# Antibody mutations against a phage tail assembly chaperone

The target is the phage tail assembly chaperone protein (E, or 41 or 14) from Rhodobacterales.

Target sequence: MAHTETYTLEYPFTHKGEEVTELTIRRPKMRDLKKFEAIKDKMKKSFTMLSDLAEIGPDTVEELDPVDFNAASVMIAGFLGVSEEEIQKISGQFPSS

Starting antibody Fv, numbered sequentially along each chain: VH: QVQLVQSGAEVKKPGSSVKVSCKASGGTFSDLIISWVRQAPGQGLEYLGWIGLVNGMTKYNEKFKGRVTITADKSTSTAYMELSSLRSEDTAVYYCARIDLSNGGLVPFKYWGQGTMVTVSS VL: DVVMTQSPLSLPVTLGQPASISCRSSQSLLYSNGVNNLYWFQQRPGQSPRRLIYKASNLASGVPDRFSGSGSGTDFTLKISRVEAEDVGVYYCMQALQFPYTFGQGTKLEIK

The two are predicted to dock like this:
Amino acid sequence: MAHTETYTLEYPFTHKGEEVTELTIRRPKMRDLKKFEAIKDKMKKSFTMLSDLAEIGPDTVEELDPVDFNAASVMIAGFLGVSEEEIQKISGQFPSS
Amino acid sequence: QVQLVQSGAEVKKPGSSVKVSCKASGGTFSDLIISWVRQAPGQGLEYLGWIGLVNGMTKYNEKFKGRVTITADKSTSTAYMELSSLRSEDTAVYYCARIDLSNGGLVPFKYWGQGTMVTVSS
Amino acid sequence: DVVMTQSPLSLPVTLGQPASISCRSSQSLLYSNGVNNLYWFQQRPGQSPRRLIYKASNLASGVPDRFSGSGSGTDFTLKISRVEAEDVGVYYCMQALQFPYTFGQGTKLEIK
């Protein structure tokens, strides 16, 4: 029932004087879904989704260990109501299509 | 519950390639990262690399640079490891293993495949 | 690469007695969050590796509590409080701090 879910980083880091130890990921709004559908580049889409839904800057997302980036992306897919099997297929579109 | 099932044993000649599969069975959309590890007969374990299923990102042990390719087919929940330019020292059991997400954190290497013996001989 | 060194490499043990396996890394495995990125695996004869201990001291689900892990930084220990016949196999430590992840040489535990 959580409006947000928390992911604890395997590899915490400090960025702009702030320690990042976890990501708090919110449920998407329809505005988010519309924005994400407009993004064609799969990697740019993944970064934007994580940046927007975790409410952290894109430069902060770039400092994530790839393992943590992938884990957070799975959690986002859970919020979007899609199976892990479908995440890669729908990186250019949202499941409601 | 979740099982990793690998393809069968292979016998290869030096200079050829081998492609080992690792299928997640037991049903649901599978987790974050499939890792590949090998074990030469009577020897220890050696890490080859991994693939993240969400975005297809790979990372390879530089020892194998240019010879190892890790791919995945998400529609079949199957990961693949291809090793090219085979040498006799590549004779080993090749394992896949998962890094999973549970309770908001990573759970590395809880699930291992059964192993695939690859024998390289003339 | 981080070098992982285990001792002993061969460990004959009498049933019911304790066993202790040492693992040393060439650099500290203690990460900035206070966590040691060190894992222990058991490989029974003819089987795939099985995770015993994660993050140096946490017992994995389904692993008997006679197994324990300790240590920090560069020195780690796996202990079995009372060895049982089913504990025969090879034990590996692994670091996951720095890619490529690396394993110790293995310690073969046998019942004497």
């Amino acid at each position: 029932m959580a409006h947000t879910e928390t992911y604890t980083l395997e590899y915490p880091f400090t960025h702009k004087g702030e320690e990042v130890t976890e990501l708090t990921i919110r449920r998407p709004k329809m505005r988010d879904l519309k924005k994400f559908e407009a993004i064609k580049d799969k990697m740019k889409k993944s970064f934007t989704m994580l940046s927007d839904l975790a409410e952290i800057g894109p430069d902060t997302v770039e400092e994530l260990d790839p393992v943590d980036f992938n884990a957070a992306s799975v959690m986002i897919a859970g919020f979007l109501g899609v199976s892990e099997e479908e995440i890669q297929k729908i990186s250019g579109q949202f499941p409601s299509s | 519950q979740v099982q990793l099932v690998q393809s069968g044993a292979e016998v290869k000649k030096p200079g050829s390639s081998v492609k080992v599969s690792c299928k997640a069975s037991g049903g649901t959309f599978s987790d974050l990262i499939i890792s590949w590890v090998r074990q030469a007969p009577g020897q220890g374990l050696e890490y080859l690399g991994w693939i993240g299923l969400v975005n297809g990102m790979t990372k390879y042990n530089e020892k194998f640079k240019g010879r190892v390719t890790i791919t995945a087919d998400k529609s079949t929940s199957t990961a693949y490891m291809e090793l090219s330019s085979l040498r006799s020292e590549d004779t080993a059991v090749y394992y896949c293993a998962r890094i999973d997400l549970s309770n908001g954190g990573l759970v590395p290497f809880k699930y291992w495949g059964q192993g695939t013996m690859v024998t390289v001989s003339s | 690469d981080v070098v992982m060194t285990q001792s002993p490499l061969s460990l004959p043990v009498t049933l019911g007695q304790p066993a202790s396996i040492s693992c040393r890394s060439s650099q500290s495995l203690l990460y900035s969050n206070g966590v040691n990125n060190l894992y222990w695996f058991q490989q029974r004869p003819g089987q795939s590796p099985r995770r015993l201990i994660y993050k140096a001291s946490n017992l994995a689900s389904g692993v008997p509590d006679r197994f324990s892990g300790s240590g920090s930084g560069t020195d780690f220990t796996l202990k079995i409080s009372r060895v049982e016949a089913e504990d025969v196999g090879v034990y590996y430590c692994m670091q996951a701090l720095q890619f490529p992840y690396t394993f110790g040489q293995g310690t073969k535990l046998e019942i004497k």

All structures and binding outcomes here are computed predictions, with no experimental measurements behind them.

1. Q: Is heavy-chain N55L, in CDR-H2, neutral for binding? A: No, it is predicted to be detrimental. Leucine removes an amide capable of hydrogen bonding, but neither this design nor the starting one has a reliable placement on the target, so contacts cannot explain the loss. The starting design remains the parent, the best so far, on which the next mutation is made.

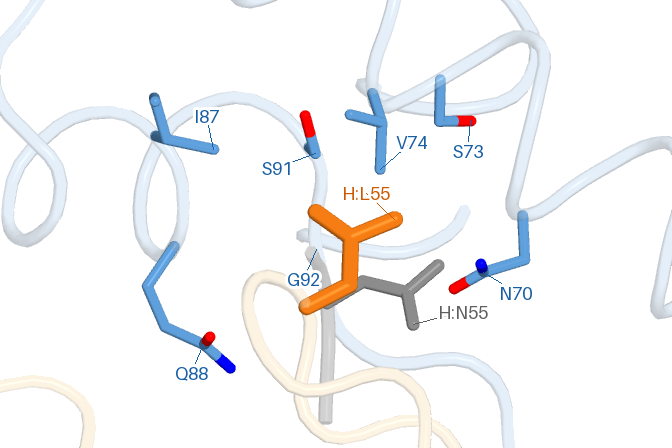
Heavy-chain N55L near target Asn70, Ser73 and Val74, with the parent overlaid on the new pose, the old side chain gray, the new one orange and target residues blue. The close-ups each come from a single predicted structure, whose polar contacts are dashed; the text follows the consensus of the predictions, so the two can differ.

2. Q: Does light-chain L97G, in CDR-L3, weaken binding? A: Yes, it is predicted to. Glycine gives up a hydrophobic side chain and may loosen the loop, though the binding geometry is again too uncertain to show a cause. The parent keeps its leucine.

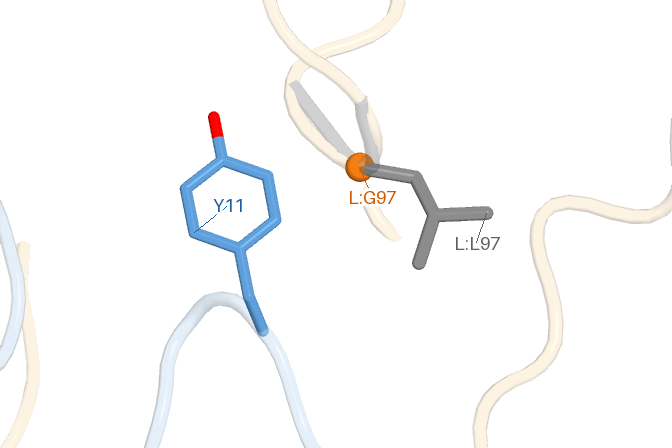
Light-chain L97G near target Tyr11, with the parent overlaid on the new pose.

3. Q: Would heavy-chain S30R and L32V, together in CDR-H1, help or hurt the interaction? A: They help greatly in the prediction, and a well-defined complex appears. Heavy-chain Arg30 forms a salt bridge with target Glu5 and rests against target Val74. Heavy-chain Val32 fits against Asn70, Ala71 and Val74 on a target helix, where its shorter side chain may sit more easily than leucine. This comparison cannot divide the credit between the mutations, and both pass into the new parent.

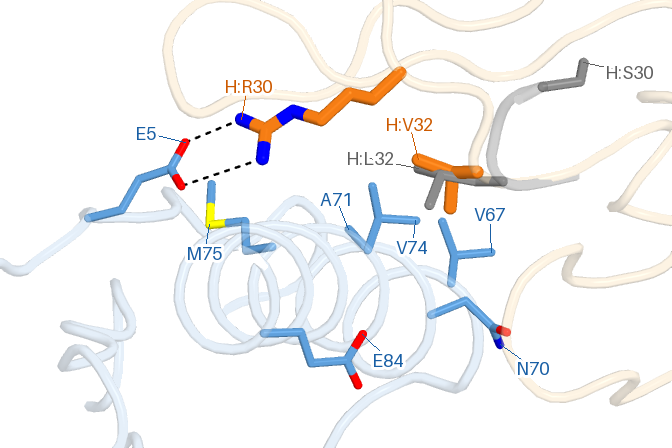
Heavy-chain S30R and L32V with target Glu5, Asn70, Ala71 and Val74.

4. Q: Should I expect heavy-chain G104Y, in CDR-H3, to leave binding intact or change it? A: Expect a large change for the worse. The glycine makes a backbone-to-backbone hydrogen bond with target Thr8, whereas tyrosine finds no lasting contact. Heavy-chain Arg30 also loses target Glu5 and Val74, heavy-chain Val32 loses target Asn70, and heavy-chain Lys74 approaches the like-charged target Lys42. New packing by heavy-chain Leu101 and Leu106 does not compensate. Glycine probably lets the two backbones come close, and it stays.

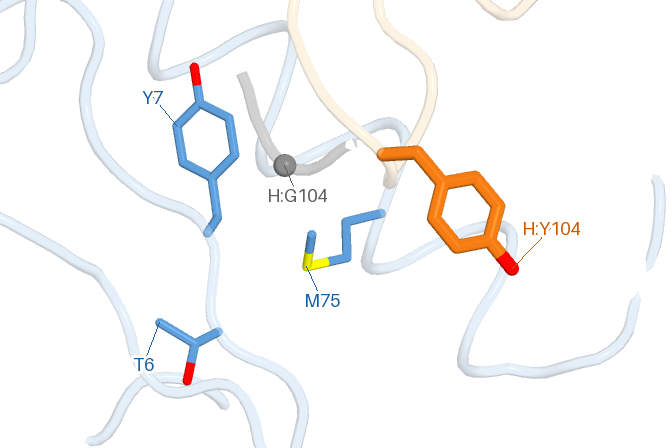
Heavy-chain G104Y with target Thr6, Tyr7 and Met75.

5. Q: I am thinking about heavy-chain V32M. Is it worth it? A: Probably not, as binding is predicted to fall sharply. Valine sits against target Asn70, Ala71 and Val74, but with methionine the antibody can no longer be placed reliably. The earlier leucine-bearing designs share that problem, suggesting that this CDR-H1 site suits a short side chain. The parent retains valine.

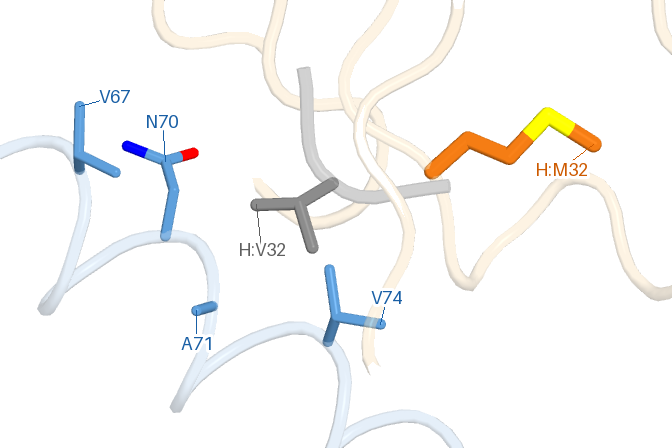
Heavy-chain V32M with target Val67, Asn70, Ala71 and Val74.

6. Q: Could you say whether the antibody attaches better after light-chain N37Y, in CDR-L1? A: Yes, it is predicted to attach better. Asparagine only grazes target Tyr11. Tyrosine lies against target Glu10 and Tyr11 and hydrogen-bonds to the Glu10 backbone, while heavy-chain Leu106 gains contact with target Ala71. The longer aromatic side chain seems to bridge a gap to the target loop, offering both a packing surface and a polar tip. This design becomes the parent.

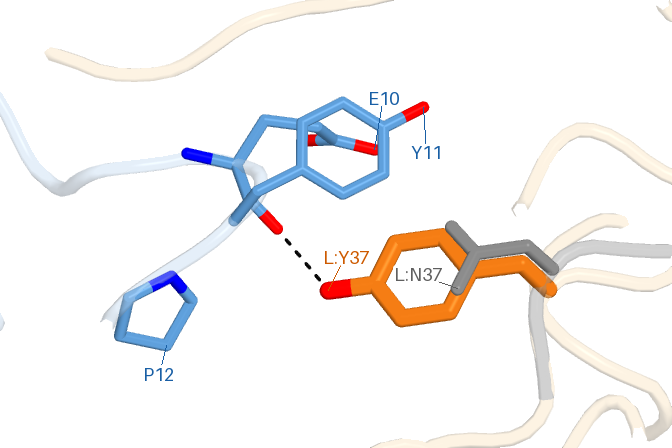
Light-chain N37Y with target Glu10, Tyr11 and Pro12.

7. Q: Is heavy-chain G52L, in CDR-H2, a neutral change? A: No, it is computed to be highly detrimental. Glycine lightly touches target Asn70, and with leucine no dependable binding arrangement emerges. A residue with little contact may matter for the room it leaves, and leucine probably crowds the target helix or its own loop. The parent is unchanged.

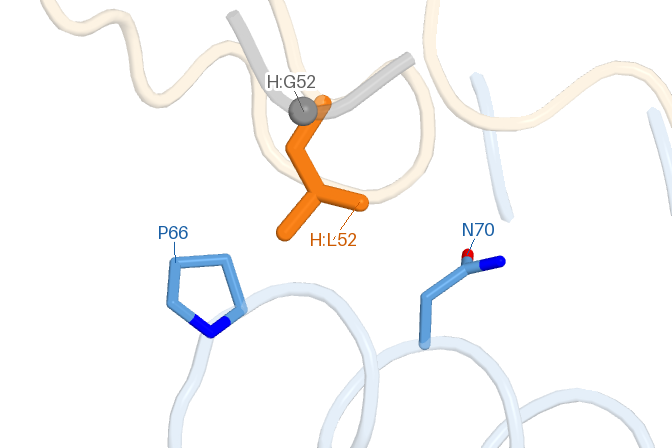
Heavy-chain G52L with target Pro66 and Asn70.

8. Q: Does heavy-chain R30S, restoring the starting residue, weaken binding? A: Yes, predicted binding drops. Serine loses the salt bridge to target Glu5 and only brushes target Val74. This single reversal shows that arginine contributes in its own right, probably through both charge and reach, and the parent keeps it.

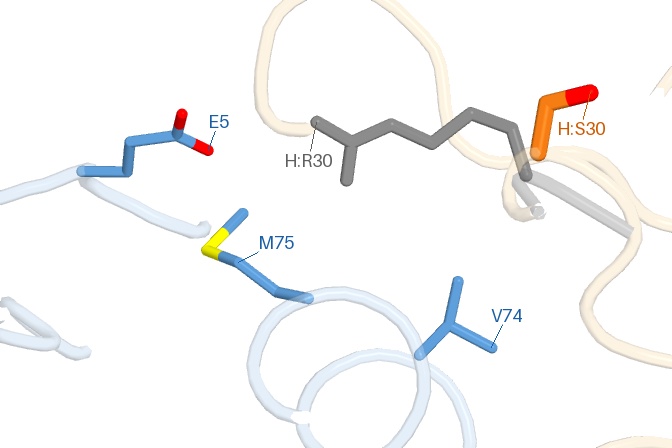
Heavy-chain R30S with target Glu5, Val74 and Met75.

9. Q: Would light-chain K55N, in CDR-L2, help or hurt? A: It is predicted to hurt badly. Lysine forms a salt bridge with target Glu10, while the shorter, uncharged asparagine holds no stable contact. The antibody shifts, separating heavy-chain Leu101 from target Val74 and heavy-chain Leu106 from target Ala71. The charge pair thus appears to help position the whole antibody. Lysine stays.

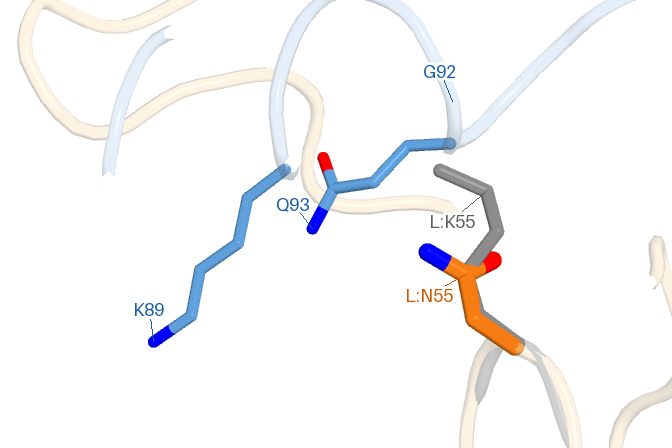
Light-chain K55N near target Lys89, Gly92 and Gln93, with the parent overlaid on the new pose.

10. Q: Should I expect binding to hold steady or change with heavy-chain V54F, in CDR-H2? A: Expect it to become much worse. Valine nestles against target Ser73, Val74 and Ala77, and phenylalanine keeps only Ser73 and Ala77. The salt bridge from heavy-chain Arg30 to target Glu5 also breaks, and heavy-chain Ile33 leaves target Asn70. The ring is plausibly too bulky for this helix face and displaces its neighbours. The mutation is dropped.

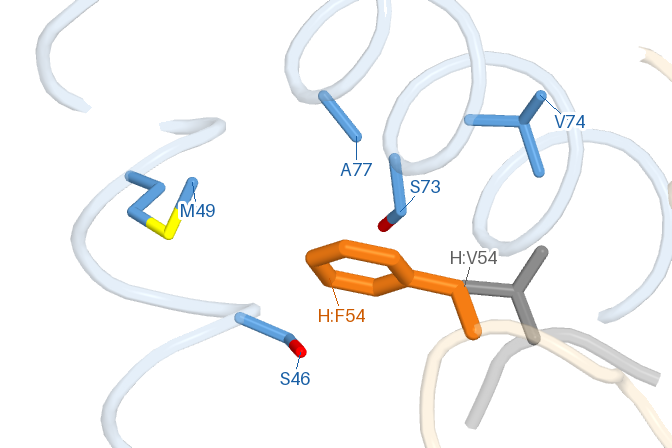
Heavy-chain V54F with target Ser73, Val74 and Ala77.

11. Q: Is heavy-chain D31V, in CDR-H1, worth making? A: Probably, yes, since a gain in binding is predicted. Both residues merely skim target Val74, and heavy-chain Leu106 loses its contact with target Ala71, so the contacts do not explain the gain. Removing a negative charge beside heavy-chain Arg30 might favor its pairing with target Glu5, but that is conjecture. This design becomes the parent.

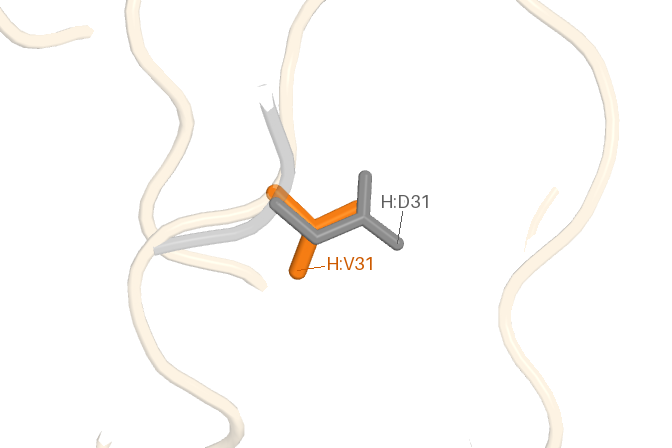
Heavy-chain D31V, with no target residue near enough to be drawn.

12. Q: Could you say whether the antibody attaches better with heavy-chain R30Y and V31A together? A: No, it is predicted to attach less well. Tyrosine gives up arginine's salt bridge to target Glu5 and most of its contact with target Val74. Alanine, like valine before it, hardly meets Val74, and heavy-chain Leu106 gains target Val67 and Ala71. The lost arginine is the likelier cause, in line with R30S, although alanine's effect is not isolated. Neither mutation is kept.

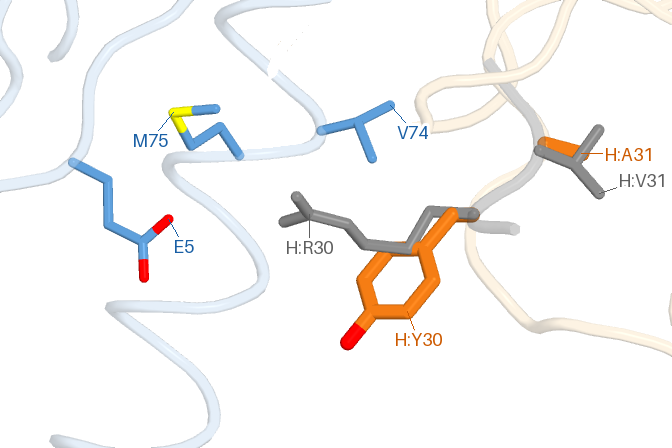
Heavy-chain R30Y and V31A with target Glu5, Val74 and Met75.

13. Q: Are heavy-chain K59L, in CDR-H2, and heavy-chain L106V, in CDR-H3, neutral as a pair? A: Yes, predicted binding is about the same. K59L removes a faint contact with target Pro66. L106V preserves packing against target Tyr7 and Glu10 and adds target Val67, which heavy-chain Trp50 loses. The mutations may each matter little, or their effects may cancel. The parent stays as it is.

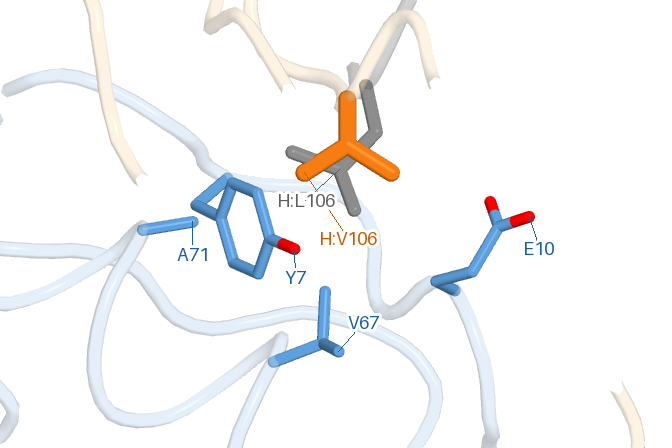
Heavy-chain L106V with target Tyr7, Glu10, Val67 and Ala71.

14. Q: Does heavy-chain I33L, in CDR-H1, weaken binding? A: No, modelled binding looks essentially unaffected. Both side chains lie against target Val67 and Asn70, suggesting that size and hydrophobicity count for more here than the position of the branch. The parent keeps isoleucine.

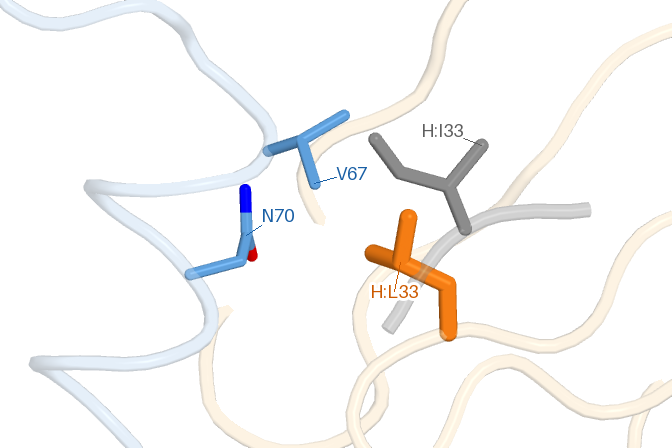
Heavy-chain I33L with target Val67 and Asn70.

15. Q: Would heavy-chain G52Q help or hurt the interaction? A: It is expected to hurt severely. Glycine sits just within reach of target Asn70, whereas glutamine leaves the antibody without a convincing placement. Polar glutamine fares like nonpolar leucine, which points to limited space or a need for glycine's backbone flexibility in CDR-H2. Glycine stays.

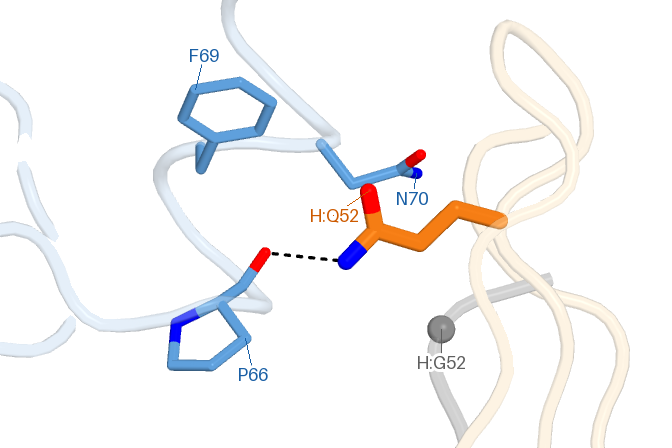
Heavy-chain G52Q with target Pro66, Phe69 and Asn70.

The best overall is design 11, which carries heavy-chain S30R, D31V and L32V with light-chain N37Y. It has a confidently modelled interface and is predicted to bind far better than the start.

Its sequence: VH: QVQLVQSGAEVKKPGSSVKVSCKASGGTFRVVIISWVRQAPGQGLEYLGWIGLVNGMTKYNEKFKGRVTITADKSTSTAYMELSSLRSEDTAVYYCARIDLSNGGLVPFKYWGQGTMVTVSS VL: DVVMTQSPLSLPVTLGQPASISCRSSQSLLYSNGVNYLYWFQQRPGQSPRRLIYKASNLASGVPDRFSGSGSGTDFTLKISRVEAEDVGVYYCMQALQFPYTFGQGTKLEIK

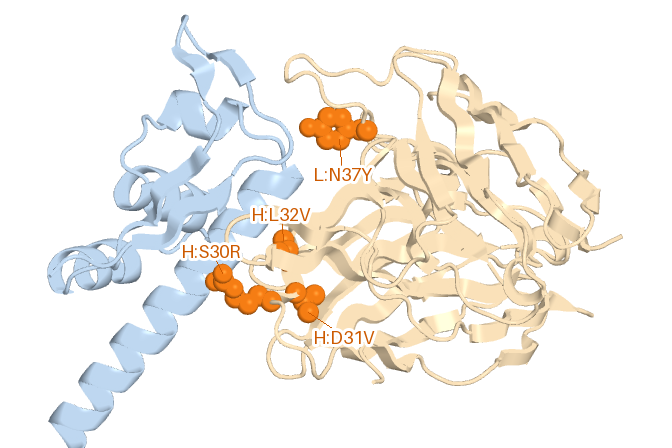
The whole final complex, with the target pale blue, the antibody pale orange and the side chains that differ from the start as orange spheres.

Along the target's helical surface from Pro66 to Ala77, the predictions favor compact hydrophobic side chains: valine at heavy-chain positions 32 and 54, and isoleucine or leucine at 33. Heavy-chain Trp50, Met57 and Leu101 add packing in the final model. Heavy-chain Asn55 hydrogen-bonds to target Asn70 and Ser73, which may explain its advantage over leucine. Valine is favored over aspartate at heavy-chain position 31, for reasons that remain unclear.

Along the target's N-terminal strand and loop, the predictions favor long, positive side chains opposite the glutamates: heavy-chain Arg30 for target Glu5, and light-chain Lys55 for target Glu10. Light-chain Tyr31 and Tyr37 supply aromatic packing and hydrogen bonds to the loop's backbone, while heavy-chain Gly104 pairs with the strand. The changes to avoid are removing either salt bridge, enlarging heavy-chain Val32 or Val54, trimming light-chain Leu97 to glycine, and putting bulky side chains in place of heavy-chain Gly52 or Gly104.